The target is the FMN-binding protein MioC from Pasteurellaceae: MKETIAVVSGSTLGSAEYVAEHLNDLLQQDFATTLIHGAHLDDIIEYKIWLIVTSTHGAGELPDNLKPLFKQIRQQNPNLTDLRFAVVCLGNSDYDTFCFAADTVQSVLTEKSAVEICPCLKIDTLTVEDNEQYAENWLPQFIQGLA

The starting nanobody, numbered sequentially along its chain, is: QVQLVESGGGLVQAGDSLRLSCAASGRTDSTRRIGWFRQALGKEREFVAVILWIGDIAYYTDSVKGRFTISRDNAKNTVYLQMNSLKPEDTAVYYCARLRAGLFRNYRDSEAYEYWGQGTQVTVSS

A model of the two together, with the target as the first chain:
Amino acid sequence: MKETIAVVSGSTLGSAEYVAEHLNDLLQQDFATTLIHGAHLDDIIEYKIWLIVTSTHGAGELPDNLKPLFKQIRQQNPNLTDLRFAVVCLGNSDYDTFCFAADTVQSVLTEKSAVEICPCLKIDTLTVEDNEQYAENWLPQFIQGLA
Amino acid sequence: QVQLVESGGGLVQAGDSLRLSCAASGRTDSTRRIGWFRQALGKEREFVAVILWIGDIAYYTDSVKGRFTISRDNAKNTVYLQMNSLKPEDTAVYYCARLRAGLFRNYRDSEAYEYWGQGTQVTVSS
């Protein structure tokens, strides 16, 4: 049976969207993928593999376009036992809340029995000049986690 | 449609090297997700190696790790299997095939592959 990777972006400034689009374009060379900018649970619950690409907003919060997904997961309490996921997070290391959005994603998904298949990538926008290339260099870890 | 043609098989002595070629045609992306299988006389077809497009990431069956290397030359639309330190147990017909998109987790299963080549014989004498 064919497994499609849901590549999901969460951003209000576009950086996470560009990274998600770049990773989606690369993944499409070998995998079936769907790219979703901001999400509701109904949009992605059918997919067994999620790649979440998010920025950290405000005081460590998820971006507004990704909050509905995680709110709905908490409220509807779906069984995510068969879900495998990975997280790419963009943040600014000058803040104590650097990449707290990743912690939220990890906490909510693992609470519902989903499995994180490789280490989260944290992109520090202060020091990383090319976010897309930085994420591309990490992508093999995600692919190896799928095997 | 993708067409795959193997070449480079032959008779060699144990310890020798061979390089197999899998020439792909039909589309510019025809070397994506190319794998090698082998079938010894009287046995089932078994997975040998596969190469992905992304980063030339490759996976191997345990018995060939460290001896075989899969690679791709996109300019020639060809995937290679470099086979070093050959053993009599490597004797088989070698086939290349394309792994179907979305079936990556099944890369060891021949049923996940399409567009099979005709095969090339490799014989390793002791």
């Amino acid at each position: 049976m064919k497994e499609t990777i849901a590549v999901v972006s969460g951003s209000t400034l576009g950086s996470a969207e560009y990274v998600a689009e770049h990773l989606n374009d690369l993944l499409q060379q070998d995998f079936a993928t769907t790219l979703i900018h901001g999400a509701h649970l109904d949009d992605i619950i059918e997919y067994k593999i999620w790649l979440i690409v998010t920025s950290t907003h405000g005081a460590g919060e998820l971006p507004d376009n990704l909050k509905p997904l995680f709110k709905q997961i908490r409220q509807q309490n779906p069984n995510l036992t068969d879900l495998r996921f990975a997280v790419v997070c963009l943040g600014n290391s000058d803040y104590d809340t650097f990449c707290f959005a990743a912690d939220t994603v990890q906490s909510v998904l693992t609470e519902k029995s989903a499995v994180e298949i490789c280490p989260c990538l944290k992109i520090d926008t202060l020091t990383v000049e090319d976010n897309e290339q930085y994420a591309e260099n990490w992508l093999p870890q995600f692919i190896q986690g799928l095997a | 449609q993708v067409q795959l043609v193997e070449s480079g098989g032959g008779l060699v002595q144990a310890g020798d090297s061979l390089r197999l070629s899998c020439a792909a045609s039909g589309r510019t992306d025809s070397t994506r997700r190319i794998g090698w299988f082998r079938q010894a006389l009287g046995k089932e077809r078994e997975f040998v190696a596969v190469i992905l497009w992304i980063g030339d990431i490759a996976y191997y069956t345990d018995s060939v790790k460290g001896r075989f290397t899969i690679s791709r030359d996109n300019a020639k639309n060809t995937v290679y299997l470099q086979m070093n330190s050959l053993k009599p147990e490597d004797t088989a017909v070698y086939y290349c095939a394309r792994l179907r998109a979305g079936l990556f987790r099944n890369y060891r299963d021949s049923e996940a592959y399409e567009y099979w080549g005709q095969g090339t014989q490799v014989t390793v004498s002791s």

All structures and binding effects here are computed predictions, not laboratory measurements.

Swapped into the starting design, W53K in CDR2 is predicted to boost binding. The start has no reliable modelled pose, whereas K53 rests against the target's Q29 and makes a backbone hydrogen bond to its D30. A flexible, charged lysine may suit this polar loop better than a bulky tryptophan, though there are no earlier contacts to compare. This candidate becomes the running best.

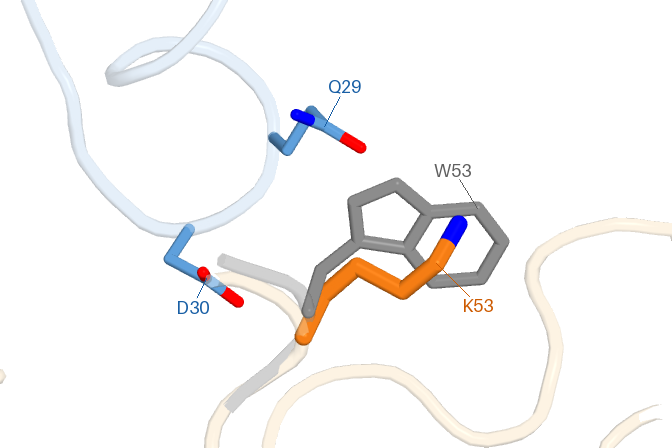
W53K beside target Q29 and D30, with the old side chain gray, the new one orange and the target's residues blue. The close-ups each come from a single predicted structure, whose polar contacts are dashed; only those that persist from model to model count as bonds in the text.

A101L, in CDR3, is expected to come out far ahead of the running best. Alanine only grazes the target's D30, while leucine reaches its F31 and A32, and the binder's F104 gains contact with target I143. The longer side chain probably buries more nonpolar surface and helps seat the loop. The replacement is carried forward.

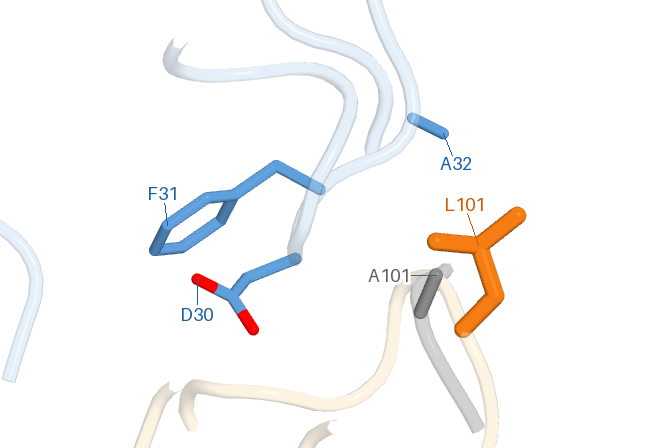
A101L with target D30, F31 and A32.

For I54F in CDR2, the prediction against the running best is better. Isoleucine touches the target's L26, L27, D30, F31 and I143. Phenylalanine keeps L26, I143 and a backbone hydrogen bond to D30, and trades the other contacts for E136, L139 and P140. Its ring seems well suited to spanning the largely hydrophobic surface between two target helices. F54 joins the running best.

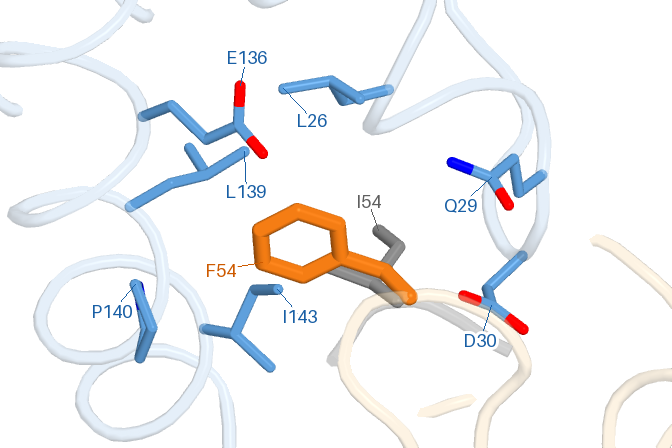
I54F with target L26, Q29, D30, E136, L139, P140 and I143.

The L52F variant, also in CDR2, is predicted to bind far less strongly. Both side chains lie against the target's D30 and F31, but their neighbors shift: binder I57 gains target I143, and binder F104 leaves target A147 for E3 and I49. The larger ring may disturb the surrounding fit. L52 stays.

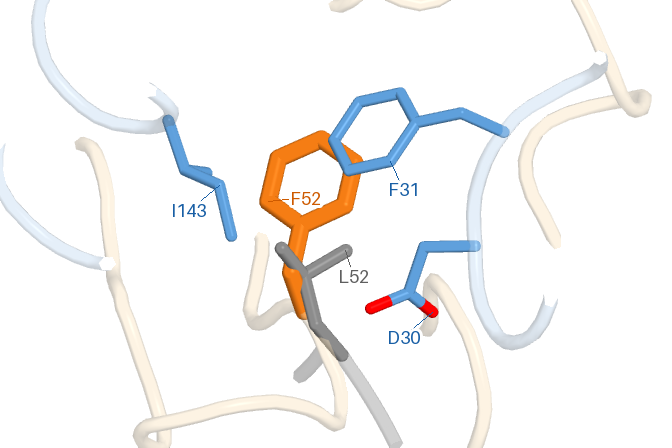
L52F with target D30, F31 and I143.

Introducing F54E sharply impairs predicted binding. The model no longer settles on a dependable pose. Glutamate would put a negative charge where the ring covered the target's L26, L139 and I143, close to its acidic E136, which probably explains the loss. F54 is retained.

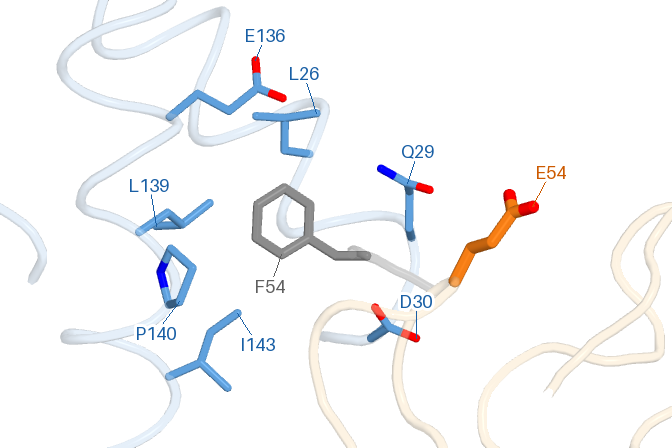
F54E laid onto the earlier design's pose, with target L26, E136, L139, P140 and I143.

F104L, in CDR3, is expected to fall well behind the running best. Leucine still meets the target's F31, L146 and A147 but loses I143, which binder I57 picks up. Hydrophobicity alone appears insufficient here, and the site may need the breadth of a ring. The replacement is dropped.

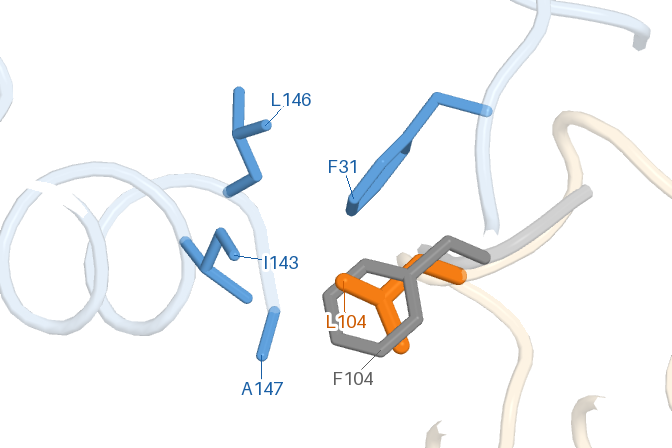
F104L with target F31, I143, L146 and A147.

Set against the running best, L101P is computed to be much worse. Proline keeps the target's F31 but loses its A32, and R32 in the binder's CDR1 stops packing against target Q29. Proline's shorter reach and constrained backbone could both contribute. L101 remains.

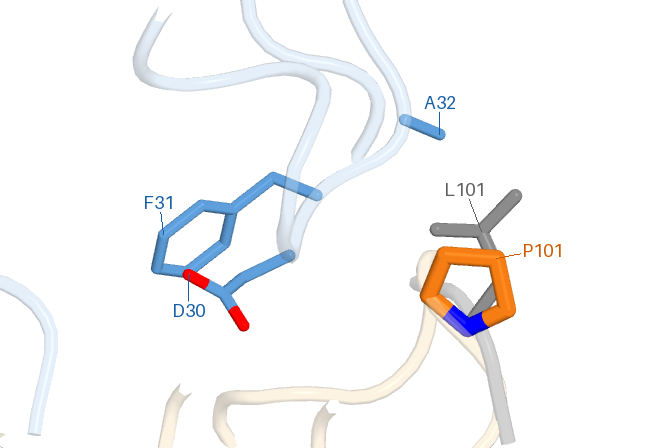
L101P with target D30, F31 and A32.

The L52T+R105W variant probably binds far more weakly. No convincing pose emerges. In the running best, L52 contacts the target's D30 and F31, while R105 in CDR3 forms a salt bridge with target E3 and lies against the like-charged R84. Threonine offers less nonpolar surface and tryptophan cannot form that bridge, but their effects cannot be separated. Neither is kept.

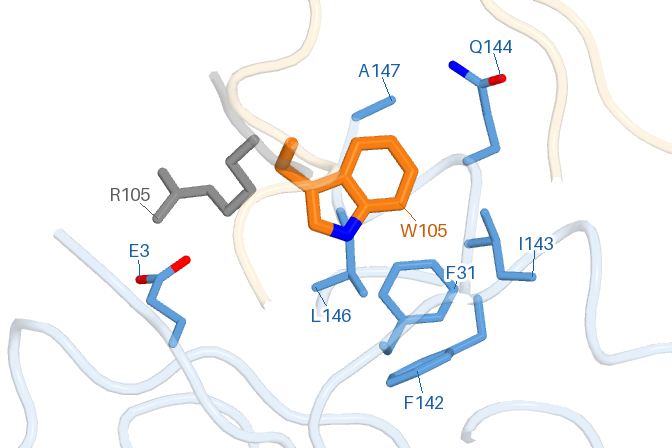
R105W from L52T+R105W, laid onto the earlier design's pose, with target residues including E3, F31 and L146.

Placed in the running best, L52M greatly weakens modelled binding. Methionine touches the same target residues as leucine, D30 and F31, so the contacts do not explain the result. Leucine's compact, branched shape may matter, and it stays.

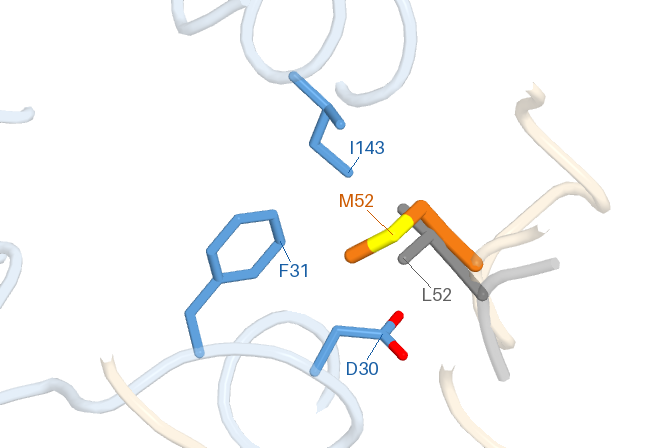
L52M with target D30, F31 and I143.

L52Q+G102F is predicted to finish far behind the running best. The model cannot place this candidate with confidence. Glutamine brings a polar group beside the target's F31, and phenylalanine may crowd the spot where G102 in CDR3 hydrogen-bonds to target E3, backbone to backbone. Either or both could be responsible, and both are discarded.

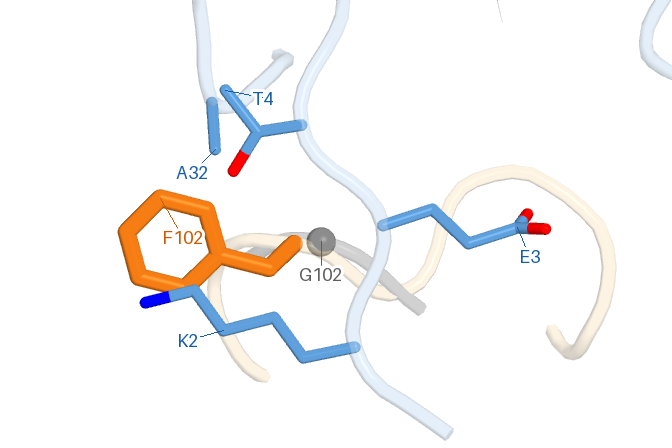
G102F from L52Q+G102F, laid onto the earlier design's pose, with target K2, E3, T4 and A32.

For L103Y+S110P, both in CDR3, the computed verdict is better than the running best. L103 touches only the target's M1, whereas tyrosine covers M1 and K2. Neither serine nor proline at 110 makes a lasting target contact. The ring may add useful packing and proline may stiffen the loop, but neither can be credited alone. Both are carried forward.

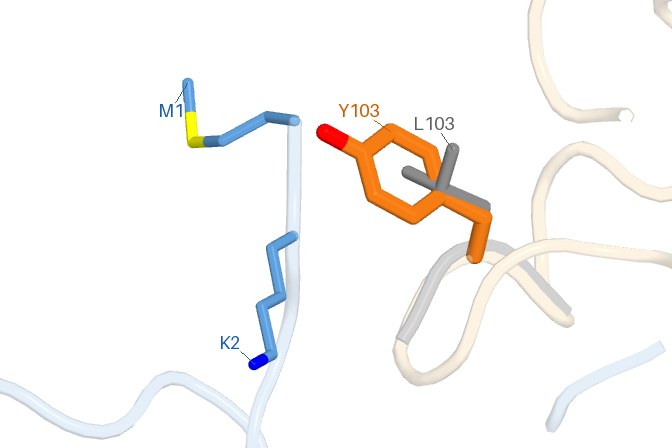
L103Y from L103Y+S110P, with target M1 and K2.

The L52A variant is expected to bind much less strongly. It yields no reliable pose, and a methyl group is presumably too small to replace leucine against the target's D30 and F31. Since phenylalanine and methionine also fare poorly, this position seems to demand a particular shape as well as enough bulk. L52 is retained.

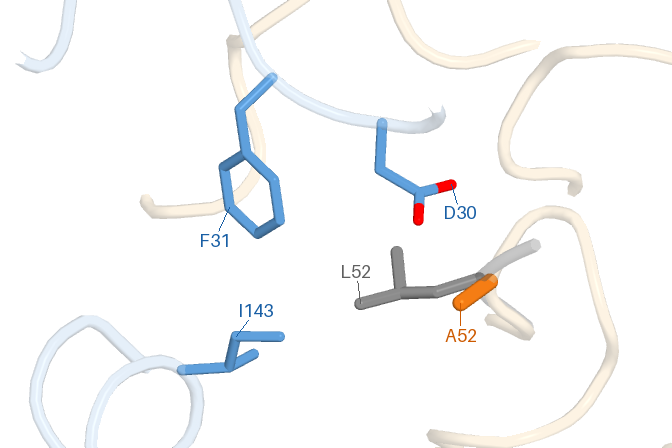
L52A laid onto the earlier design's pose, with target D30, F31 and I143.

Swapping in L101G severely reduces predicted binding. Glycine gives up the target's F31 and A32 and merely brushes its K2, while binder R32 again loses its packing against target Q29. Alanine, proline and glycine all trail leucine, which suggests that reach to target A32 matters. The running best is unchanged.

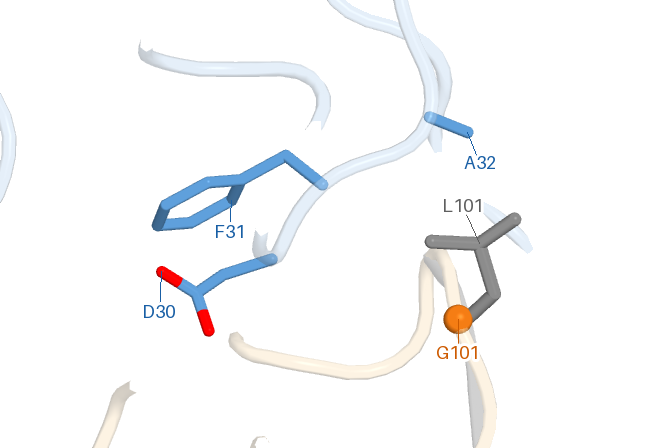
L101G with target D30, F31 and A32.

In the model, F104R comes out far behind the running best. Its pose is no longer well defined. Arginine would bring a charge into the hydrophobic patch formed by the target's F31, I143, L146 and A147, probably a costly burial. F104 stays.

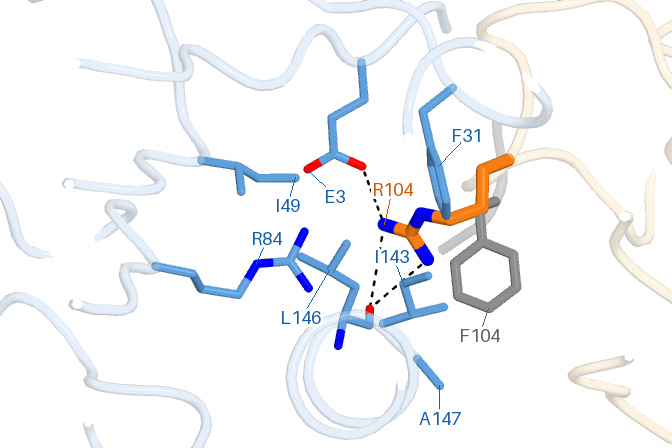
F104R laid onto the earlier design's pose, with target residues including F31, I143, L146 and A147.

Compared with the running best, the prediction for Y103V is far worse. Valine holds neither M1 nor K2 of the target. Binder F104 also loses target I143, which binder I57 now touches and whose backbone accepts a hydrogen bond from binder Y59. A short side chain at 103 apparently lets the interface shift. Y103 is kept.

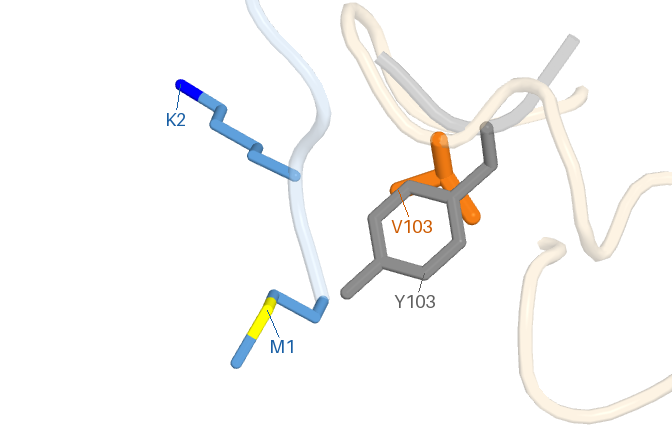
Y103V with target M1 and K2.

The best design overall carries W53K+I54F+A101L+L103Y+S110P, has a confidently modelled interface and is predicted to bind far better than the start: QVQLVESGGGLVQAGDSLRLSCAASGRTDSTRRIGWFRQALGKEREFVAVILKFGDIAYYTDSVKGRFTISRDNAKNTVYLQMNSLKPEDTAVYYCARLRLGYFRNYRDPEAYEYWGQGTQVTVSS

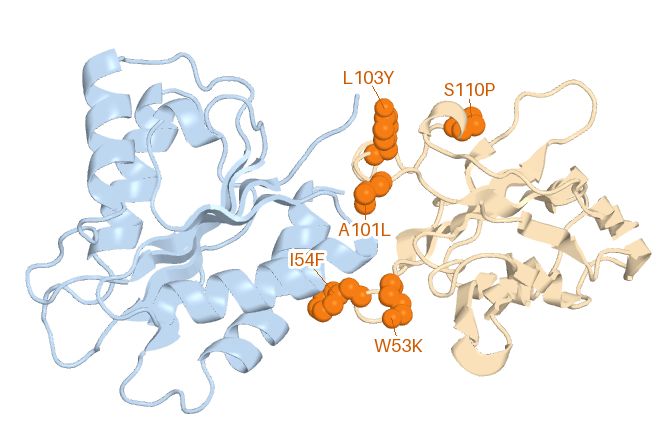
The whole final complex, with the target pale blue, the binder pale orange and the side chains that differ from the start as orange spheres.

The predictions favor a binder that covers the hydrophobic surface around the target's F31 and I143 with closely fitting side chains. They favor phenylalanine at binder position 54 against the target's helices, phenylalanine at 104 against its F31 and C-terminal end, and leucine at both 52 and 101 beside its F31. At 103, the preferred residue is a tyrosine that reaches target M1 and K2.

Polar contacts surround this core. Lysine is favored over tryptophan at binder position 53, and binder R32 and R33 hydrogen-bond to the backbone of target Q29. Binder G102 and R105 hold target E3 through a backbone hydrogen bond and a salt bridge, so they are sensible to keep, although neither is varied alone. The predictions argue against charge at binder positions 54 and 104, shorter side chains at 101, 103 and 104, and replacing L52, even with another hydrophobic residue.